# Designing a minibinder for a rubber tree Bet v I/major latex protein

The target is a Bet v I/Major latex protein domain-containing protein from Hevea brasiliensis.

Target sequence: MAFVTATAGVQVLIKSLPDTFWTKIQDSANSFPEAAPNLYSSIAVSGTGYAKSSMAQILRISKTRLSLSLKNSRGKLAYTVTDGDILQKYKVKTFQAEIIYPNTGKWVEWIWTYNYLPEDKTRILELDEEIAVITVKTLAKLDSYIQNKLT

Starting binder: MEEIELIYWPSSEADSDIRELRRIILELRVLLRVIDDPEERRAIVEKLKKVEEELDKEIEEEQ

Co-folded model of the target and the binder:
């Protein structure tokens, strides 16, 4: 019985001004439910650095750690999922993710890493698809929200 | 839509053909769930069908 590490992710091209978009990523507890109410009903951040989110059945609870920001640069927001459907339904041992907006270009990356047992591989393909859809939609809806101001 | 790309880091070089076909299938399935344009969707469905057939052949050949 040996766990295997897997990494997957998406890149989405963002049309909004990079600094504006990154500010909304850093304020995800407010901006995600505002831009994508069908994906996020609420995100609550506790004083201990915990964030609790309600998503379309996959990401109900997460922890968010402070992103590393370089001077005059975009950065990284990292989090670990500590409870919820990702761990229970898909039987992954750990789940860590990062949203990365590099200094150059307009591509935002959302990358996730988890551990699973090889016998669960079919279930893992379903997990990757669901996370990829949610993450792509989140970034695209946030970009549209910034561009359109919702009317 | 070339505005969206999936990123996989390989765990093994030995399985690159089957793993690459699975990556392509996953990408096409994700695109089909996020793209609304009917012409683009039709092209994605056609490509997905062909890649799934190719994967099935590769799996049978590895048996």
């Amino acid at each position: 019985m040996a766990f295997v590490t897997a990494t997957a992710g998406v890149q989405v091209l963002i049309k909004s001004l990079p600094d504006t978009f990154w500010t909304k990523i850093q304020d995800s507890a407010n901006s995600f439910p505002e831009a994508a109410p069908n994906l996020y009903s609420s995100i609550a951040v506790s004083g201990t650095g915990y964030a609790k989110s309600s998503m379309a059945q996959i990401l109900r609870i997460s922890k968010t750690r402070l992103s590393l920001s370089l001077k005059n640069s975009r950065g990284k927001l990292a989090y670990t999922v500590t409870d919820g459907d990702i761990l229970q339904k898909y039987k992954v041992k750990t789940f860590q993710a990062e949203i990365i907006y590099p200094n150059t270009g307009k591509w935002v990356e959302w990358i996730w890493t988890y551990n699973y047992l090889p016998e669960d591989k079919t279930r893992i393909l379903e997990l990757d698809e669901e996370i990829a859809v949610i993450t792509v939609k989140t970034l695209a809806k946030l970009d549209s929200y910034i561009q359109n101001k919702l009317t | 839509m070339e505005e969206i790309e999936l990123i996989y880091w390989p765990s093994s070089e030995a399985d690159s053909d089957i793993r690459e076909l699975r990556r392509i299938i996953l990408e096409l399935r994700v695109l089909l769930r996020v793209i609304d344009d009917p012409e683009e969707r039709r092209a994605i469905v056609e490509k997905l069908k062909k890649v799934e057939e190719e994967l099935d052949k590769e799996i049978e050949e590895e048996q």

All structures and binding outcomes here are computed predictions, not measurements.

## Glu3→Gly and Ile7→Lys

In simulations of the complex, this variant binds about as favorably as the baseline, the starting design. Gly3 keeps the backbone hydrogen bond to target Leu13 but stops packing against it. On the binder's strand, Lys7 gives up isoleucine's contact with target Val10 and forms a salt bridge with target Glu109. The gains and losses may cancel, and neither replacement is kept.

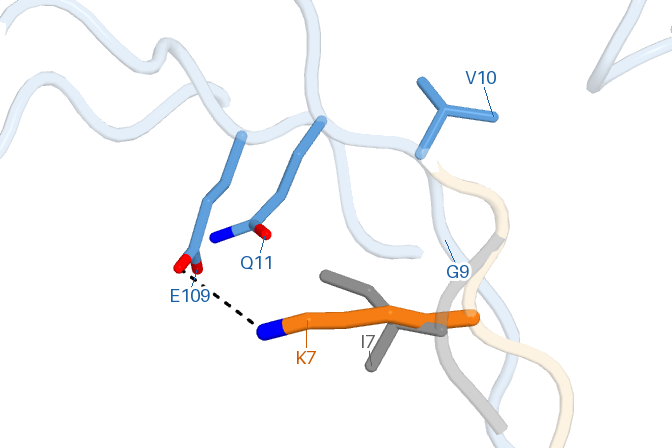
Ile7→Lys beside target Gly9, Val10, Gln11 and Glu109, with the old side chain gray, the new one orange and target residues blue. These views use one predicted model apiece and draw its polar contacts as dashes; a bond that most other predictions lack is treated as absent in the text.

## Pro10→Asn and Leu26→Phe

For this variant, predicted affinity improves. Pro10, in a binder loop, had no steady contact, whereas asparagine's amide hydrogen-bonds to target Tyr114 and Asp128. On the binder's first helix, the larger Phe26 retains leucine's contacts with target Asp128 and Glu129 and reaches Ala132. The binder also shifts, with Glu5 now pairing with target Leu13 instead of Gln11. Either replacement could be responsible, and both enter the baseline.

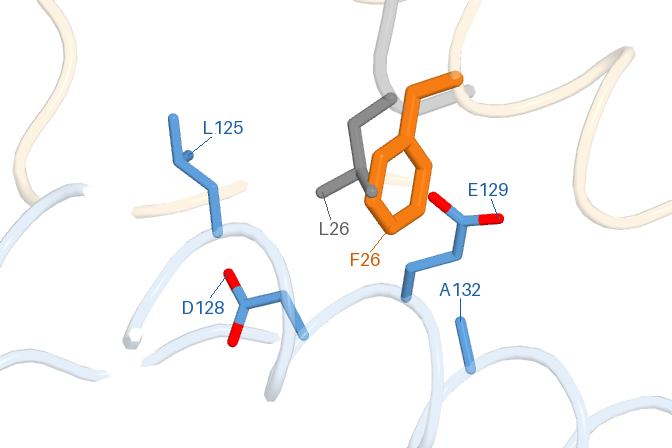
Leu26→Phe with target Leu125, Asp128, Glu129 and Ala132.

## Val30→Trp and Arg33→Gln

These two replacements bring a severe predicted impairment of binding, with no reliable placement of the binder. Val30 sat against Ala132, Val133 and Val136 on the target helix, where tryptophan may be too bulky. Neutral glutamine cannot reproduce Arg33's salt bridges to target Glu129 and Glu130. The baseline stays.

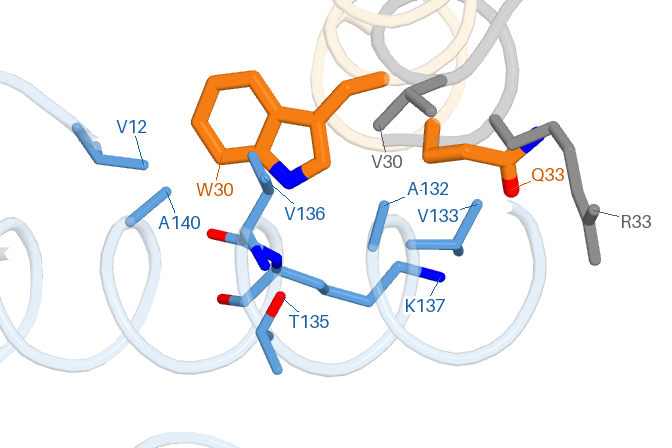
Val30→Trp and Arg33→Gln, overlaid on the earlier pose, near target Ala132, Val133, Val136 and Lys137.

## Tyr8→His, Asn10→Ala and Ser11→Gln

This variant is predicted to be affinity-lowering. Tyr8 hydrogen-bonded to target Asp128, Asn10 to Tyr114 and Asp128, and Ser11 to the backbone of Thr7. His8 and Ala10 only graze the target, and Gln11 makes no lasting contact. Losing this polar network probably explains the decline, and all three are dropped.

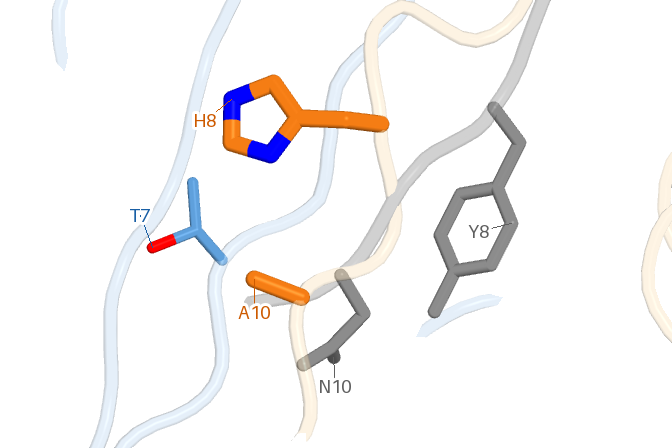
Tyr8→His and Asn10→Ala near target Thr7, with the old binder overlaid on the new pose.

## Ile7→Arg and Phe26→Met

Here's what this pair does in the model: it raises affinity. Arg7, like the isoleucine before it, pairs with the backbone of target Gln11 and rests against Trp107. Flexible Met26 touches only target Glu129, losing Asp128 and Ala132, while binder Arg29 gains packing on Glu129. The contacts offer no clear explanation for the gain. Both replacements join the baseline.

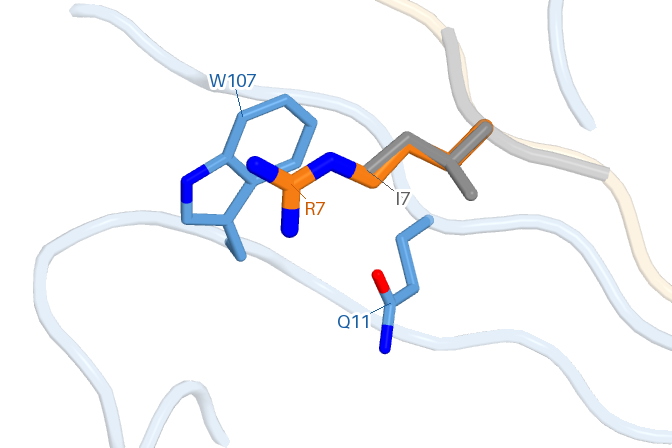
Ile7→Arg beside target Gln11 and Trp107.

## Glu5→Arg and Trp9→Asp

Looking at this pair, the predicted binding verdict is strongly unfavorable. Trp9 covered target Thr7, Ala8, Gly9 and Ile111 and hydrogen-bonded to Gly9 and Glu109. Small Asp9 makes only a backbone bond to Thr7. The strand pairing slides, moving binder position 5 from target Leu13 to Gln11, and binder Tyr8 loses its bond to target Asp128. The new arrangement may not make up for these losses. Neither replacement is kept.

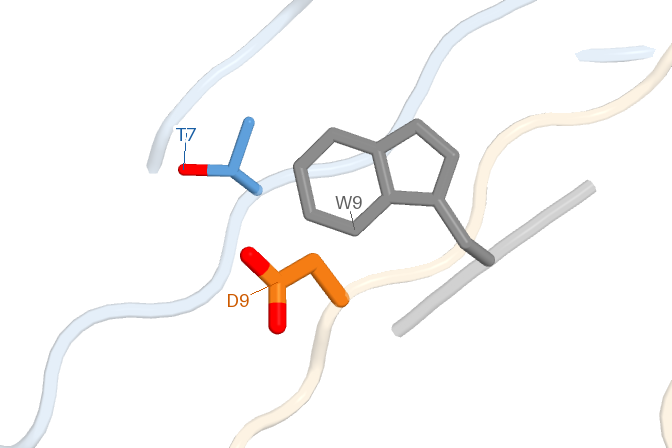
Trp9→Asp near target Thr7, with the old binder overlaid on the new pose.

## Tyr8→Ser and Glu58→Gln

In simulations, this variant binds far less favorably than the baseline, and it is discarded. Serine has a hydroxyl but lacks tyrosine's reach, so the packing and hydrogen bond with target Asp128 disappear. Binder Asn10 also loses its bond to target Tyr114. Position 58, on the binder's second helix, has no steady contact either way, making Ser8 the likelier cause.

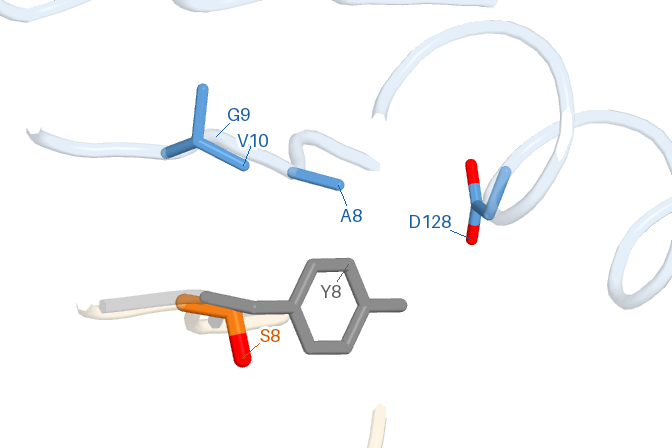
Tyr8→Ser with target Ala8, Gly9, Val10 and Asp128.

## Ser12→Glu, Arg22→Glu and Arg29→Lys

Computed affinity holds roughly steady for this variant. Glu12 packs against target Ala6, which serine only brushed, and position 22 remains free of stable contacts. Lys29 still lies against target Glu129 but loses arginine's salt bridge, suggesting that this bridge is dispensable or compensated here. The baseline is unchanged.

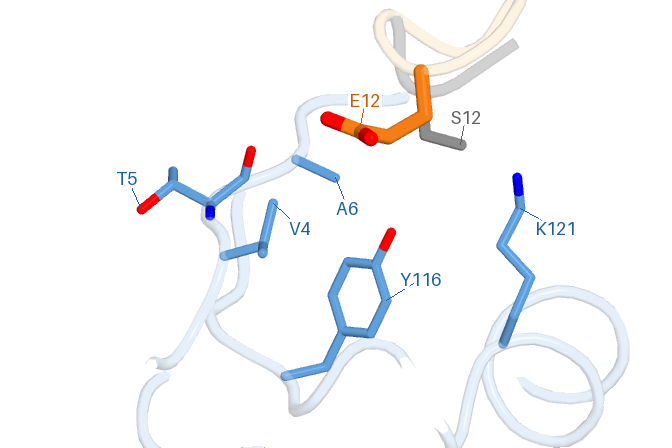
Ser12→Glu near target Val4, Thr5, Ala6, Tyr116 and Lys121.

## Glu3→Gly and Ser16→Thr

These replacements have essentially no net effect on predicted binding. Both sit in binder loops and make no steady target contact before or after, which probably explains the tolerance. Neither is carried forward.

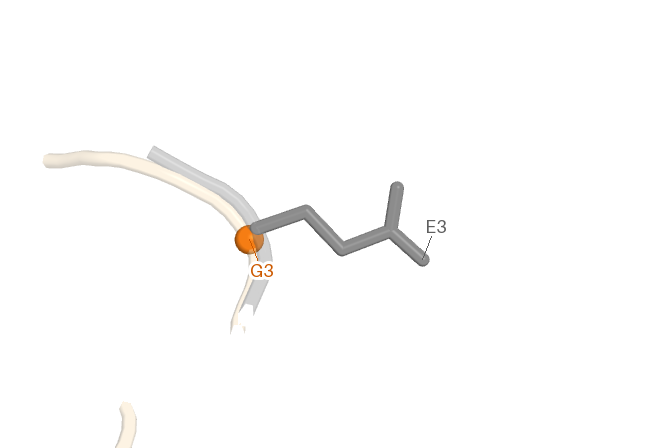
Glu3→Gly, with no target residue close enough to be drawn.

## Glu2→Asn and Arg33→Asp

The model marks this variant as strongly affinity-lowering. Asn2 loses glutamate's contact with target Lys15. Asp33 stays against target Val133 and finds a salt bridge with Lys137, but gives up those with Glu129 and Glu130. A negative charge beside that acidic pair is plausibly costly. The baseline stands.

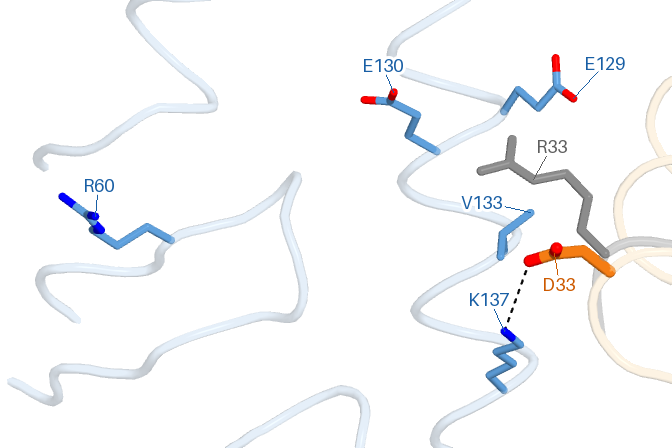
Arg33→Asp among target Arg60, Glu129, Glu130, Val133 and Lys137.

## Ser12→Arg and Val30→Ser

Here's what these replacements do to predicted affinity: they lower it sharply, leaving the binder's position uncertain. Ser12 lay loosely near target Lys121, which could repel an arginine. Small, polar serine is a poor substitute for Val30 against the target's nonpolar Ala132, Val133 and Val136. Both are set aside.

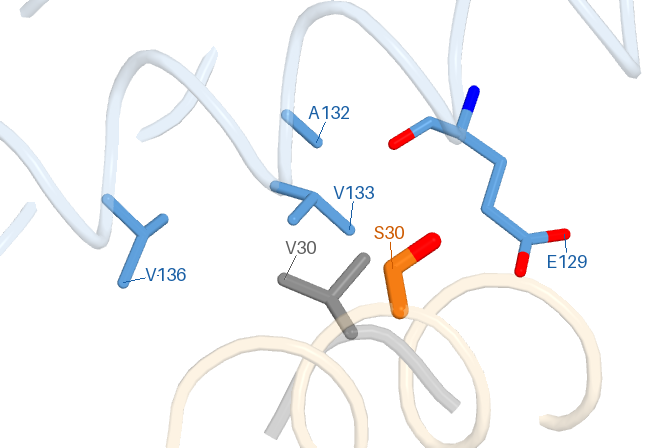
Val30→Ser, overlaid on the earlier pose, with target Glu129, Ala132, Val133 and Val136.

## Glu3→Gly, Leu6→Phe and Trp9→Asp

For this trio, the computed verdict is favorable. Asp9 again trades tryptophan's broad contacts for a backbone bond to target Thr7, and the strand slides. Binder Gly3, Glu5 and Arg7 now pair with target Leu13, Gln11 and Gly9. Phe6 keeps leucine's contact with target Val10, while binder Ile4 takes over Val136.

Asp9 was also part of a large predicted loss alongside Arg5, so its effect seems to depend on its neighbors. Gly3 and Phe6 may suit the shifted pairing. All three enter the baseline.

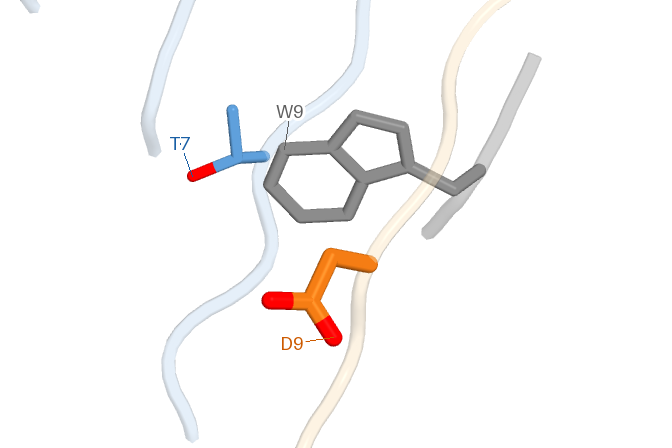
Trp9→Asp near target Thr7, with the old binder overlaid on the new pose.

## Phe6→Ser and Arg33→Tyr

In simulations, this variant binds much less favorably than the baseline and finds no dependable pose. Serine removes the ring that lay against target Val10, and tyrosine lacks the positive charge that engaged target Glu129 and Glu130. Either loss could matter, and neither replacement is kept.

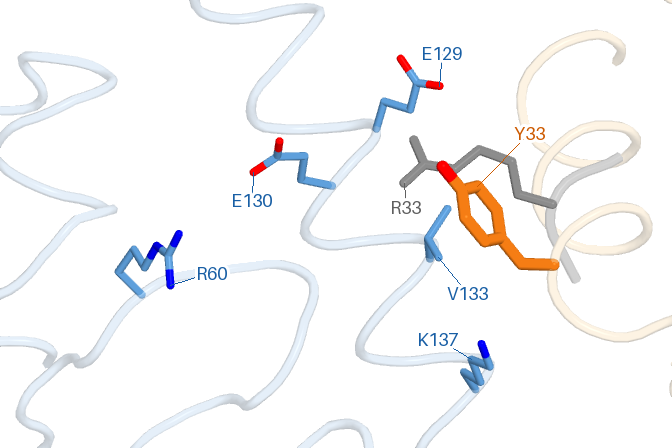
Arg33→Tyr with target Arg60, Glu129, Glu130, Val133 and Lys137.

## Arg23→Tyr and Val30→Glu

Predicted affinity declines steeply for this variant, and the model cannot place it with confidence. Arg23, on the binder's first helix, packed against target Leu125 and formed a salt bridge with Asp128, which tyrosine cannot do. Glu30 would put a negative charge against target Ala132 and Val133, beside acidic Glu129. The baseline remains.

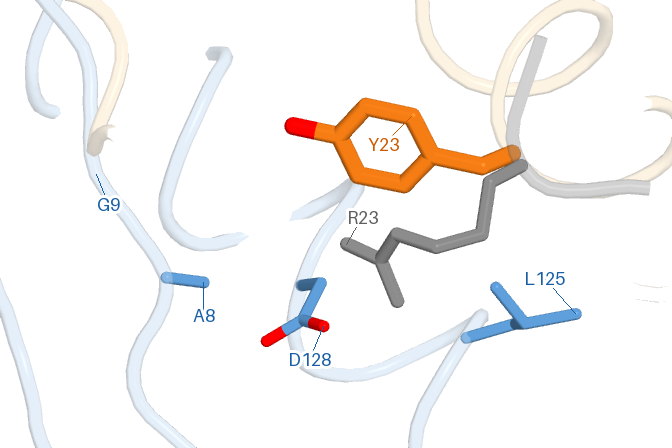
Arg23→Tyr, overlaid on the earlier pose, near target Ala8, Gly9, Leu125 and Asp128.

## Glu13→Lys and Arg33→Lys

What follows from these replacements is impaired binding in the model, so they are dropped. Lys13 loses glutamate's faint contacts with target Tyr116 and Lys121. Lys33 preserves the packing on target Val133 and the bridge to Glu129, but misses Glu130. Arginine's broad guanidinium group seems better suited to spanning both acids.

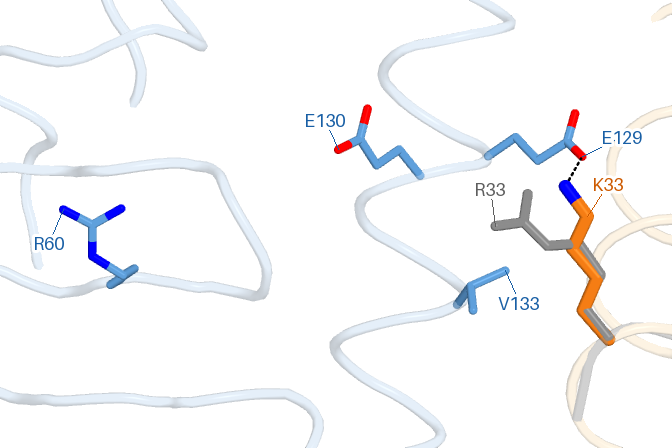
Arg33→Lys with target Arg60, Glu129, Glu130 and Val133.

## Phe6→Val and Arg29→His

This variant is modelled as affinity-lowering. Val6 touches target Val136 as well as Val10, but the shorter, mostly neutral His29 loses the salt bridge to target Glu129. The binder shifts, and its Arg7 comes away from target Glu109 and Ile111. Since Lys29 lost the same bridge without an overall penalty, the wider rearrangement may matter more. The baseline holds.

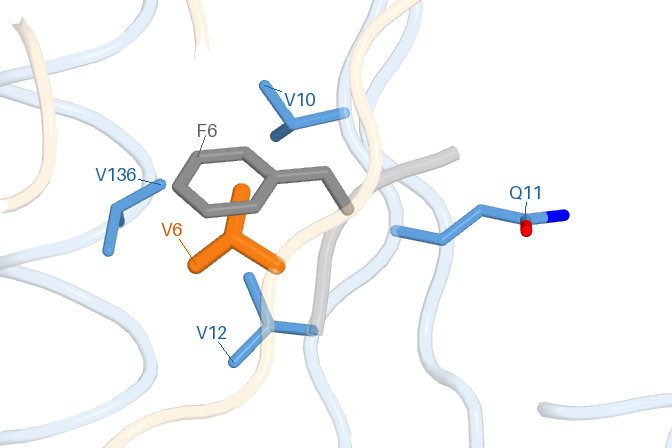
Phe6→Val near target Val10, Gln11, Val12 and Val136, with the old binder overlaid on the new pose.

## Glu5→Leu and Arg33→Met

Here's the predicted effect of this pair: it greatly lowers affinity. Leu5 maintains the backbone bond to target Gln11 and the packing on Trp107. Met33 lies against target Val133 and Lys137 but forms no salt bridges, and binder Tyr8 and Asn10 lose contact with target Ala6. The missing charge at position 33 is the likelier cause. Neither replacement is adopted.

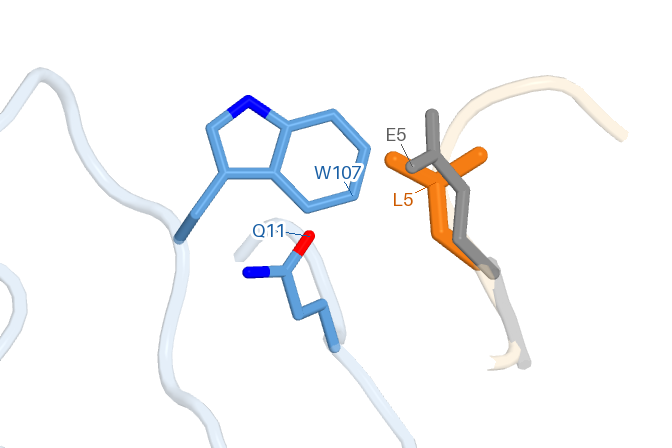
Glu5→Leu beside target Gln11 and Trp107.

## Glu5→Arg, Arg22→Glu and Lys57→Glu

Looking at these three, the predicted verdict is about neutral. Arg5 keeps the backbone bond to target Gln11 and the contact with Trp107, adding packing on Gln11. Glu22 packs against target Leu125, which arginine only skimmed, and forms a salt bridge with Lys121. Position 57 has no steady contact either way. The added contacts bring no clear gain, so the baseline stays.

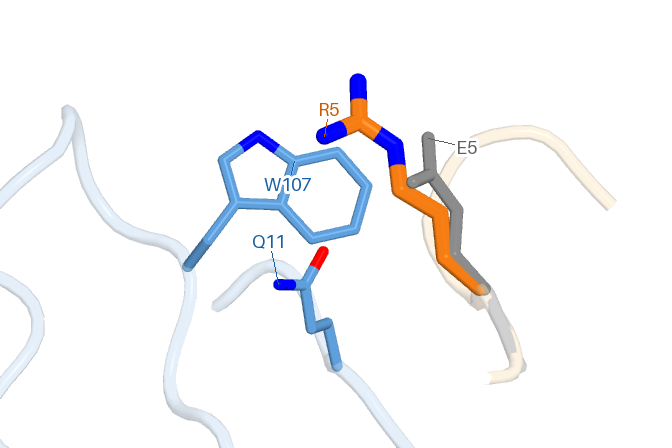
Glu5→Arg beside target Gln11 and Trp107.

## The final design

The best design carries Glu3→Gly, Leu6→Phe, Ile7→Arg, Trp9→Asp, Pro10→Asn and Leu26→Met. It is predicted to bind far better than the start, with a confidently modelled interface.

Final binder: MEGIEFRYDNSSEADSDIRELRRIIMELRVLLRVIDDPEERRAIVEKLKKVEEELDKEIEEEQ

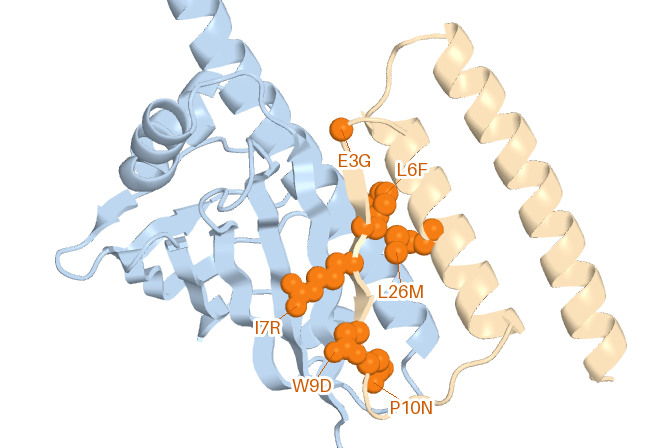
The final complex, with the target pale blue, the binder pale orange and side chains that differ from the start as orange spheres.

## What this target wants

The predictions favor a binder strand paired along a target strand, with binder positions 3, 5, 7 and 9 bonding to the backbone of target Leu13, Gln11, Gly9 and Thr7. Nonpolar Ile4 and Phe6 cover target Val136 and Val10, while the long, positive Arg7 reaches target Glu109 and Ile111. Position 8 appears to need tyrosine's size, and Asn10 supplies a polar bond, finally to target Tyr116. This pairing can slide, so strand replacements are best judged in combination.

Against the target helix, the predictions favor compact, nonpolar Val30 and Val34 around target Val133, with Met26 beside Asp128 and Glu129. Positive side chains meet the target's acids: binder Arg23 at Asp128, Arg29 at Glu129, and Arg33 across Glu129 and Glu130.

Because replacements always came in groups, individual roles are inferred. Still, every variant that replaced Tyr8, Val30 or Arg33 lost predicted affinity. The predictions argue most consistently against a smaller residue at 8, a bulky, polar or charged one at 30, and giving up arginine at 33.